# Fitting a helical minibinder to a copper amine oxidase-like domain protein

How can a small binder cover an oily loop while also satisfying the acidic side chains around it? That is the problem posed by this site on the copper amine oxidase-like N-terminal domain-containing protein from Acetoanaerobium. All structures and binding effects here are computed, not measured, and may be mistaken.

Target: MKKMIKVFTVGSLVLGMTSNIAMAGSVLTSDSAEQVNAKAGVIQDDSLKEEKISYMSFEGYVKEIESNNGYTSVIMTDGKSDEVIGQFNLKGDILVVNQDTATIQALDKIEKGQKIRGFYRKDMPMILIYPPVINPEFIMISSEDTKNFVKHSYFDESLTSIDNNLKLNISDSSVLIDKHGKSVDIEKLKNKDLVVVYDVSTKSIPAQTNPKQVIMLEKDADEMPVKDEALEKIIDSGYMANGVNMIPLKQVADHFGYETSWDNSTKTATLRKENSSFTVTIGQQMYGYNKSLQKFEVSPEIKDARTYVPESILELLQK

Starting binder, 64 residues: SSRIEQLMRLLPHMFRVYVRNLYRELKKLARRGGSEEEFEEAVREQGEAFREFLEKLIEHLRRL

Predicted structure:
Amino acid sequence: MKKMIKVFTVGSLVLGMTSNIAMAGSVLTSDSAEQVNAKAGVIQDDSLKEEKISYMSFEGYVKEIESNNGYTSVIMTDGKSDEVIGQFNLKGDILVVNQDTATIQALDKIEKGQKIRGFYRKDMPMILIYPPVINPEFIMISSEDTKNFVKHSYFDESLTSIDNNLKLNISDSSVLIDKHGKSVDIEKLKNKDLVVVYDVSTKSIPAQTNPKQVIMLEKDADEMPVKDEALEKIIDSGYMANGVNMIPLKQVADHFGYETSWDNSTKTATLRKENSSFTVTIGQQMYGYNKSLQKFEVSPEIKDARTYVPESILELLQK
Amino acid sequence: SSRIEQLMRLLPHMFRVYVRNLYRELKKLARRGGSEEEFEEAVREQGEAFREFLEKLIEHLRRL
């Protein structure tokens, strides 16, 4: 009883936030969305617009940049103090867009003091820490005096944003790319989540622009969910550490056809499959993927004679 | 206000992370017949992780 009373005090905080879970967790139920829309006529349009947008963004000012073998960490501030507000972990092939010029640039051209904005999926795995650590799919940089605007929204068949604030008039001067920086046809932009870079627009409703650049946001076909009950059981056999689901390394490696070896003197597991390899060391957040360094959210651990790693390794194991 | 909006948008995302983490722990315990004490510990540990996130977020919001 006394332990349950303490748990209920913390559980009351969690239960007090359960109504927020219902609102956030209802994204996949059409009946719940319809009921909300019917009752909240004034506010319904904003809720529907948010449901169609599958990406979020986070922005700050570059304080520190650390690059290690195809891995770049960017420490950010709010631009008013040296207080750290967040961190980006960037893969070496990440798309980098310069907002000032509406062009793609090299990752190693990012400089201290620049404004940086990272775009990531709403369902991206994260750990429960503050300041946040985010793994964006692409980034945008700018100066304080940039003349270009950025609009992130869902755009319909007519290339009009869902909030009816911007309509795109695409021309041959418009650069159309996906989140990997590859050219896309204008037809691919319809009914899509887009990031639009533009310098001028009309004063009409919707405002109309010939954009400088359009970035199409679409989940890659190989990222589409495939039901895999065996993998789900392995994931569910894990445990939580510091807000991160820790999964059994050997079992997931076996599932994807990797051969594993263990070096007890270095506490290091090596996974190999054709032209792919991993090197994972107990107590070290840095790990090897092929010839590049990657970073776990939580260091690998041994539990019950098994090596456990963050679930995030699945993003690379599935390749 | 832009920073406030950014921080406030982070909150629903992190709450979903918390709920997913708690769901996995409780499901695991239910499948293997966990004790009342094990369920209580799981709820406490996950709740404390989220409370710590909230406290730091609120401290930042107060400094804006």

The binder lays two helices across the target loop containing M126, L128 and Y130. Each design is compared with the working design, the best so far, and its mutations carry forward only where stated.

## Design 1: L10A, K28E, L64S

Binder L10 rests on target Y130 and P132, K28 hydrogen-bonds to the target's G238 backbone, and L64 has no steady partner. What happens when both leucines shrink and the charge reverses?

Result: The design is predicted to bind far more weakly. It has no reliable pose, but lost hydrophobic packing or repulsion from target D236 could be responsible.

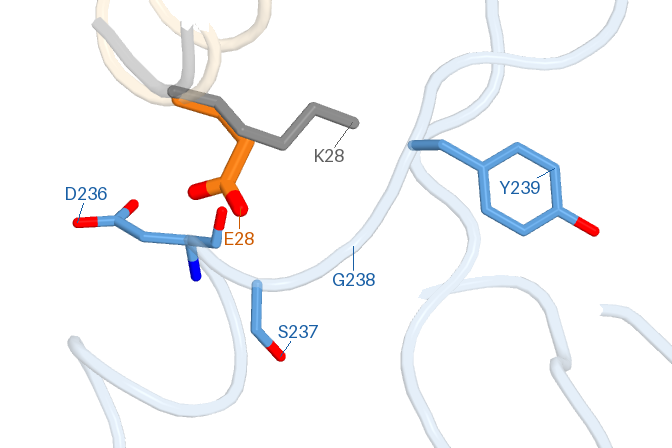
K28E overlaid on the earlier pose, with the old side chain gray, the new orange, and target D236, S237, G238 and Y239 blue. Dashes in these pictures mark polar contacts in a single prediction; the text goes by what most predictions agree on, which may be fewer bonds.

## Design 2: R16K, Q46R

Binder R16 grazes target M56 and K122, while Q46 lies against target M240. How do lysine and arginine compare?

Result: Predicted binding is about the same. K16 has no steady partner and R46 only brushes target G243, suggesting that neither original contact is essential.

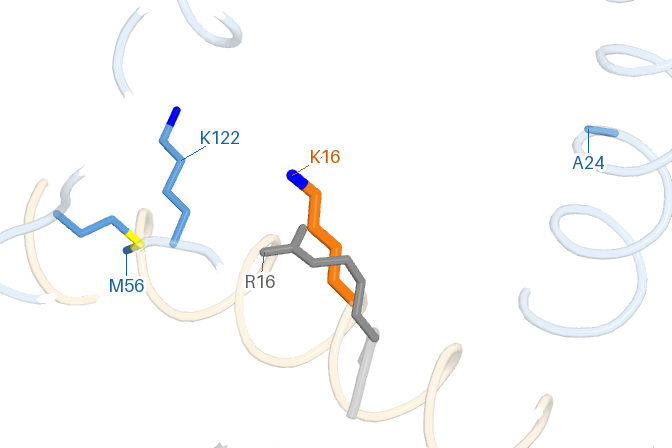
R16K with target A24, M56 and K122.

## Design 3: R20K, F50W, K56N

Binder R20 has no lasting contact, F50 skims target L128, and K56 leans on target Y130. What do two lysine exchanges and a larger ring do?

Result: Little changes in predicted binding. W50 and binder F53 settle against target L128, and N56 still meets target Y130. The added packing brings no evident net benefit.

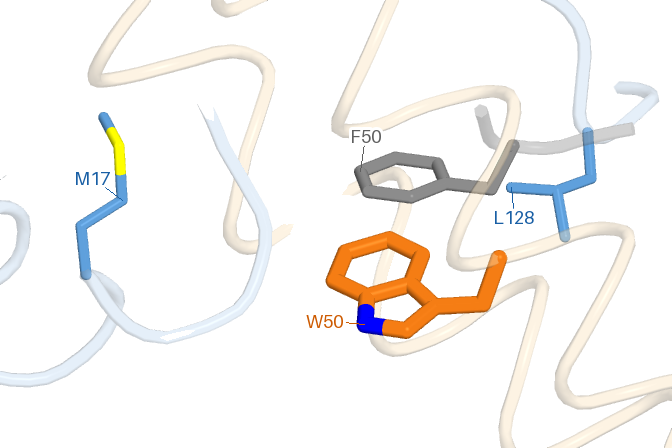
F50W with target M17 and L128.

## Design 4: L11G, Y23T

Neither L11 nor Y23 of the binder steadily touches the target. Does making them smaller matter?

Result: This version is predicted to bind more tightly and becomes the working design. G11 grazes target L13 and M17, while T23 stays free. The pose shifts, bringing binder R3, M8 and H13 against target I85, S12 and Y120, respectively. This reseating may explain the gain.

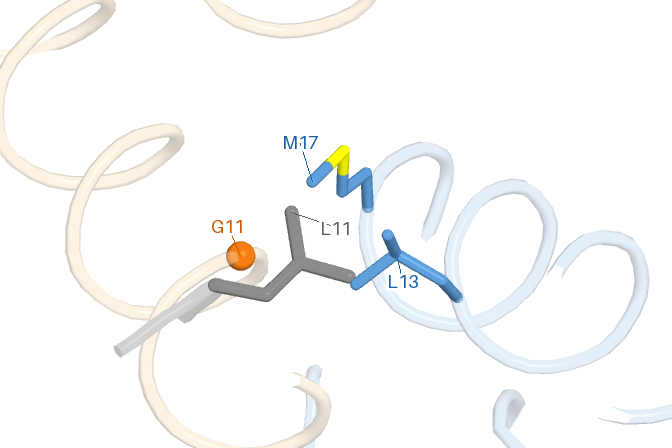
L11G with target L13 and M17.

## Design 5: L10W, N21F, E25F

Binder L10 sits on target Y130 and P132. N21 and E25 meet target M240, and N21 also hydrogen-bonds to the target's G243 backbone. How do three aromatic replacements fare?

Result: They yield a design predicted to bind much more weakly, with no dependable placement. Crowding or loss of the asparagine's hydrogen bond are plausible causes.

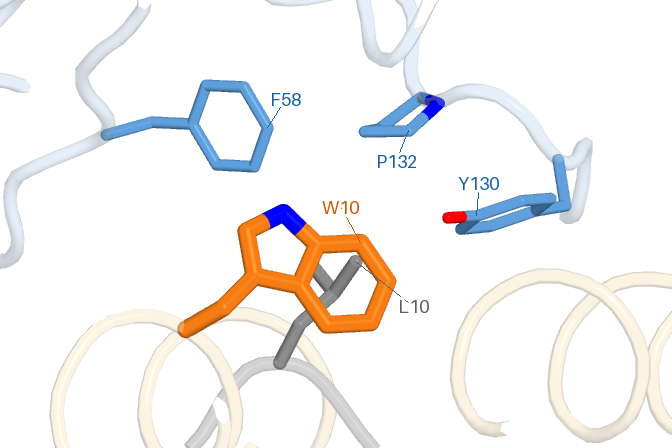
L10W overlaid on the earlier pose, with target F58, Y130 and P132.

## Design 6: M14R, F53L

Binder M14 covers target M126 and L128, and F53 covers target I129 and Y130. What follows from arginine and leucine here?

Result: The binder is predicted to bind far more weakly, and its position is uncertain. Burying a charge against this oily loop is probably costly, and leucine offers less surface than phenylalanine.

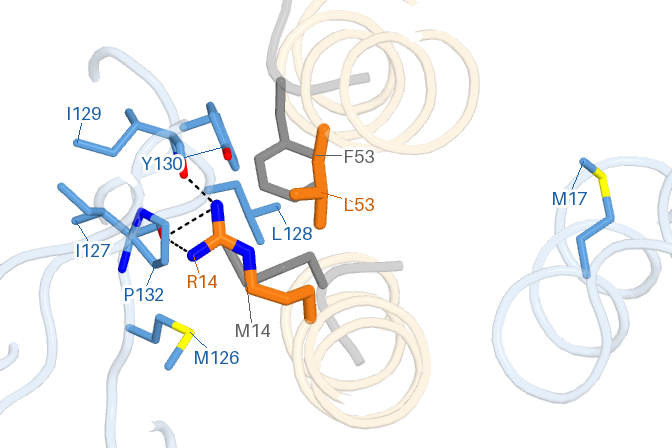
M14R and F53L with target M126, L128, I129 and Y130.

## Design 7: I4K, F15Y, H60K

Binder I4 lacks a steady partner, and F15 touches target M17. H60 contacts target I85 and Y130, hydrogen-bonding to the latter. What do two lysines and a tyrosine change?

Result: Predicted binding holds roughly level. K60 forms a salt bridge with target E83, but in the shifted pose Y15 leaves target M17, and binder L7 and L57 leave target Y130. Gains and losses may cancel.

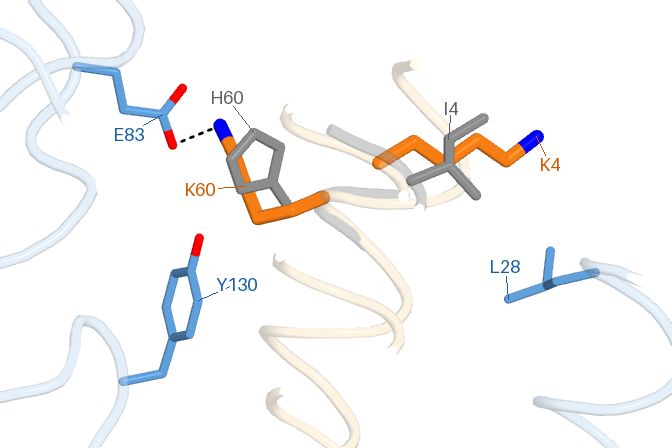
H60K and I4K with target L28, E83 and Y130, the old binder overlaid on the new pose.

## Design 8: R20K, Q46E

Binder R20 now brushes target D123, M124 and P125, and Q46 skims target L128, M240 and G243. Do these light contacts matter?

Result: The pair gives a design predicted to bind more weakly. K20 grazes only target D123 and E46 only target L128, and the shifted binder loses packing on target T9, S12 and M17. Since design 3 tolerates R20K, the acid near hydrophobic residues is the likelier cause.

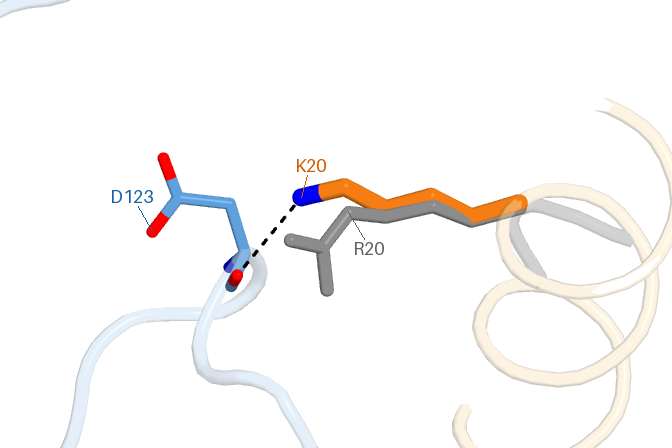
R20K with target D123, the old binder overlaid on the new pose.

## Design 9: Q6Y, R16H, L61P

Binder Q6 lies on target F58 and E59, hydrogen-bonding to the latter's backbone. R16 grazes target M56, and L61 meets target T9. What if all three become ring-bearing residues?

Result: The design is predicted to bind much more weakly, and no trustworthy pose emerges. Proline may disrupt the second helix, and tyrosine may forfeit the backbone bond.

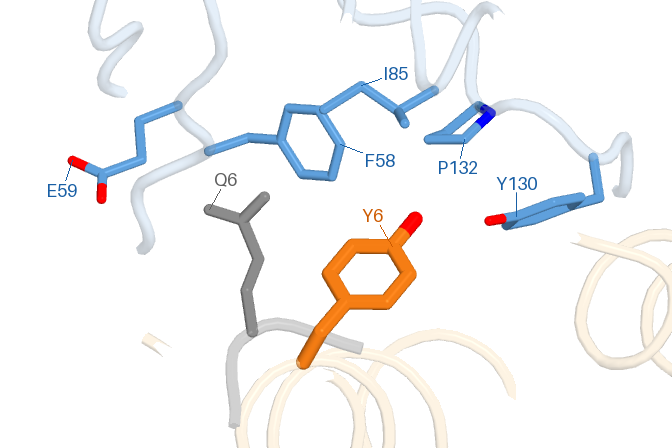
Q6Y overlaid on the earlier pose, with target F58, E59 and I85.

## Design 10: R3P, L61N

Binder R3 rests against target D78 and I85, and L61 against target T9. How does the binder respond to mutations near both ends?

Result: It is predicted to bind more weakly. Neither new residue holds a contact, and in the shifted pose binder H60 hydrogen-bonds to target E83 instead of Y130. Lost packing at the ends probably contributes.

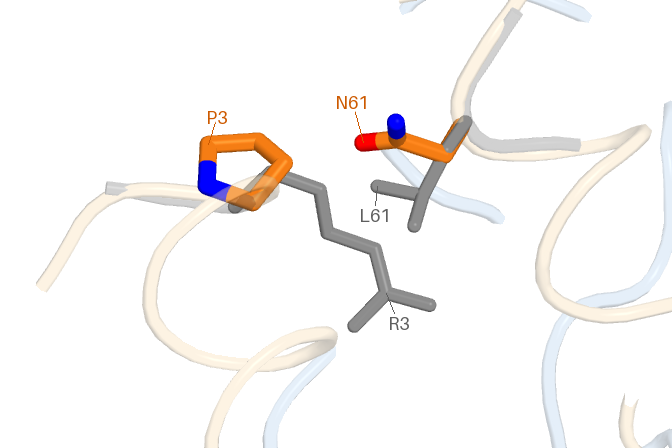
R3P and L61N, the old binder overlaid on the new pose, with no target residue near enough to draw.

## Design 11: P12W, H60K, R62E

Binder P12 skims target L13 and M17, H60 engages target I85 and Y130, and R62 brushes target K6. What do tryptophan, lysine and glutamate do here?

Result: Predicted to bind more tightly, this becomes the working design. W12 spreads over target L13, G16 and M17, K60 forms salt bridges with target D78 and E83, and E62 remains marginal. Design 7 includes H60K without a gain, so the tryptophan's hydrophobic surface may contribute, though no mutation is isolated.

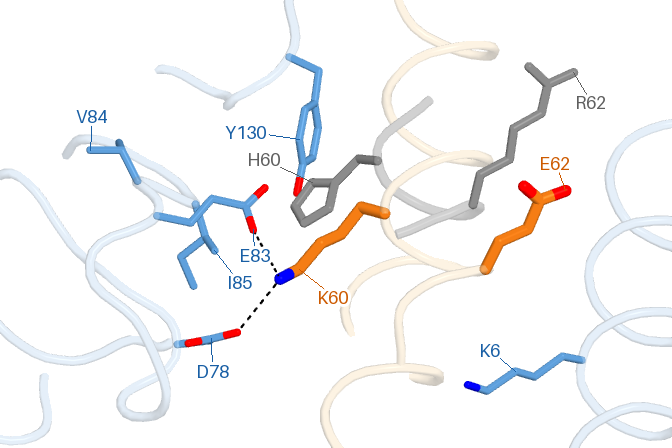
H60K and R62E with target K6, D78, E83 and Y130.

## Design 12: V19Q, R24T, E40V

Binder R24 touches target N245 and pairs with target E311. V19 and E40 graze target I43 and L28, respectively. What comes of redistributing polarity?

Result: The design is predicted to bind more weakly. Q19 hydrogen-bonds to target N20, but T24 and V40 have no steady partners. The lost salt bridge may outweigh the new bond.

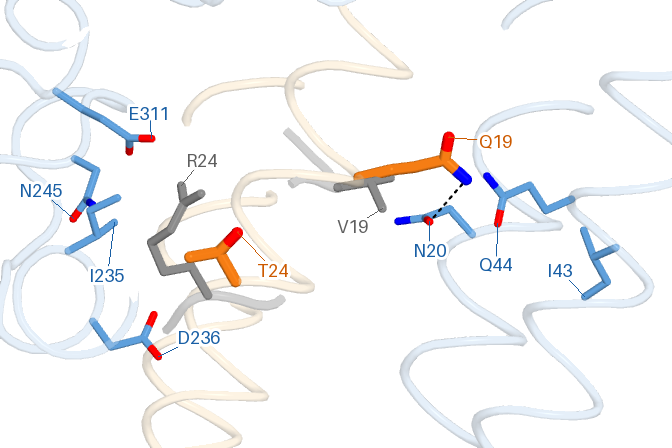
V19Q and R24T with target N20, I43, N245 and E311.

## Design 13: I4D, Y18Q, N21T

Binder I4 brushes target T9, Y18 lies on target I21, and N21 engages target M240 and the G243 backbone. How do these polar replacements fare?

Result: Together they leave the binder predicted to bind more weakly. The pose moves, D4 is free, and Q18 meets target L128. T21 still touches target M240 but loses the backbone bond, perhaps because threonine has less reach.

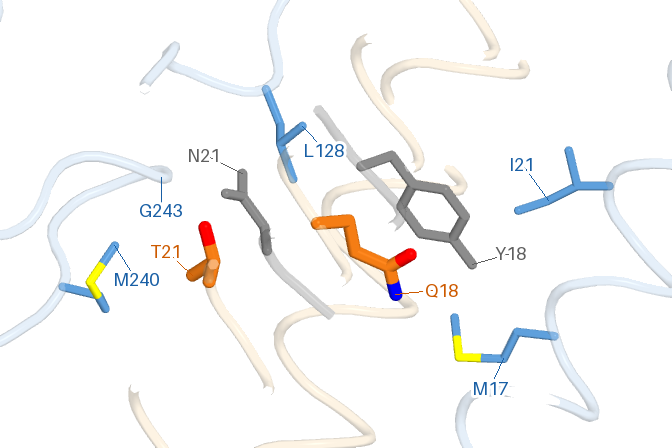
Y18Q and N21T with target I21, L128, M240 and G243.

## Design 14: F15V, F53Y, K60Y

Binder F15 contacts target M17 and N20, F53 covers target L128 through Y130, and K60 pairs with target D78 and E83. What do a valine and two tyrosines bring?

Result: This version is predicted to bind far more weakly. V15 makes only glancing contacts, Y53 leaves target L128, and Y60 hydrogen-bonds to target D78 but cannot form salt bridges. Lost packing and charge pairing may both count.

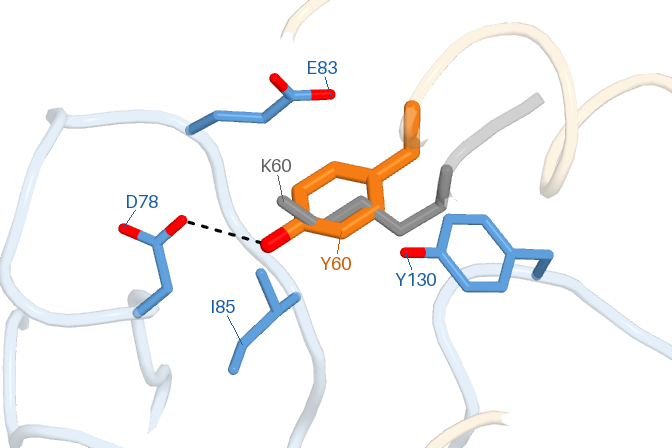
K60Y with target D78, E83, I85 and Y130.

## Design 15: R3M, R9E, F15Y

Binder R3 touches target D78 and hydrogen-bonds to the target's E59 backbone. R9 skims target M56, and F15 meets target M17 and N20. What does replacing two arginines and adding a hydroxyl do?

Result: The design is predicted to bind more tightly and becomes the working design. M3 fits against target D78 and I85, E9 and Y15 touch only lightly, and binder Y18 gains target M17. Other contacts disappear, so the interface does not clearly explain the gain.

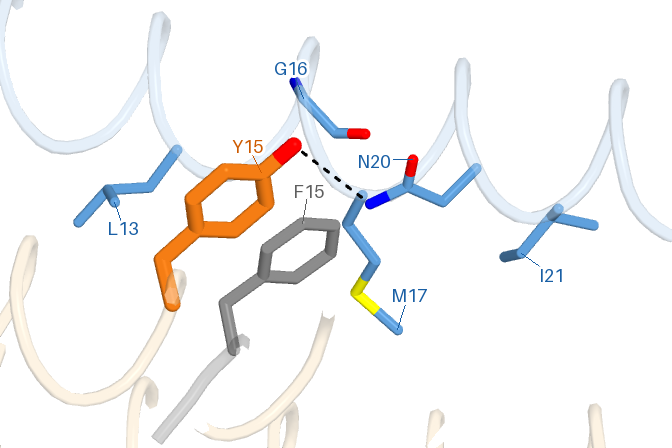
F15Y with target L13, M17 and N20.

## What does this target want from a binder?

Design 15 is the best overall and is predicted to bind far more tightly than the start. It carries R3M, R9E, L11G, P12W, F15Y, Y23T, H60K and R62E.

Final binder: SSMIEQLMELGWHMYRVYVRNLTRELKKLARRGGSEEEFEEAVREQGEAFREFLEKLIEKLERL

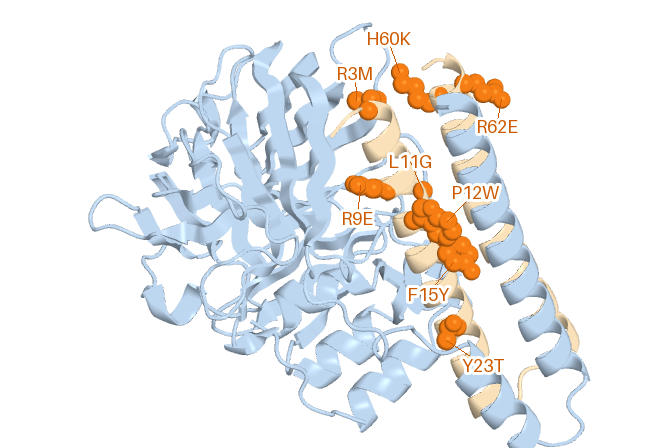
The final complex, with the target pale blue, the binder pale orange and the mutated side chains as orange spheres.

Because mutations come in groups, preferences at single positions are inferences. The predictions favor a hydrophobic center, with binder L10, M14, V17 and F53 covering the target loop from M126 to P132. Beside it they favor tryptophan at binder position 12 and a long side chain at position 3.

Around that center, they favor amides at binder Q6 and N21 to reach the backbone of target E59 and G243. They also favor basic residues facing acids: binder K60 at target D78 and E83, and binder R24 at target E311. They disfavor designs that sharply resize binder position 10, put charge at 14 or an acid at 46, replace F53, introduce proline at 3 or 61, or give up those amides and salt bridges.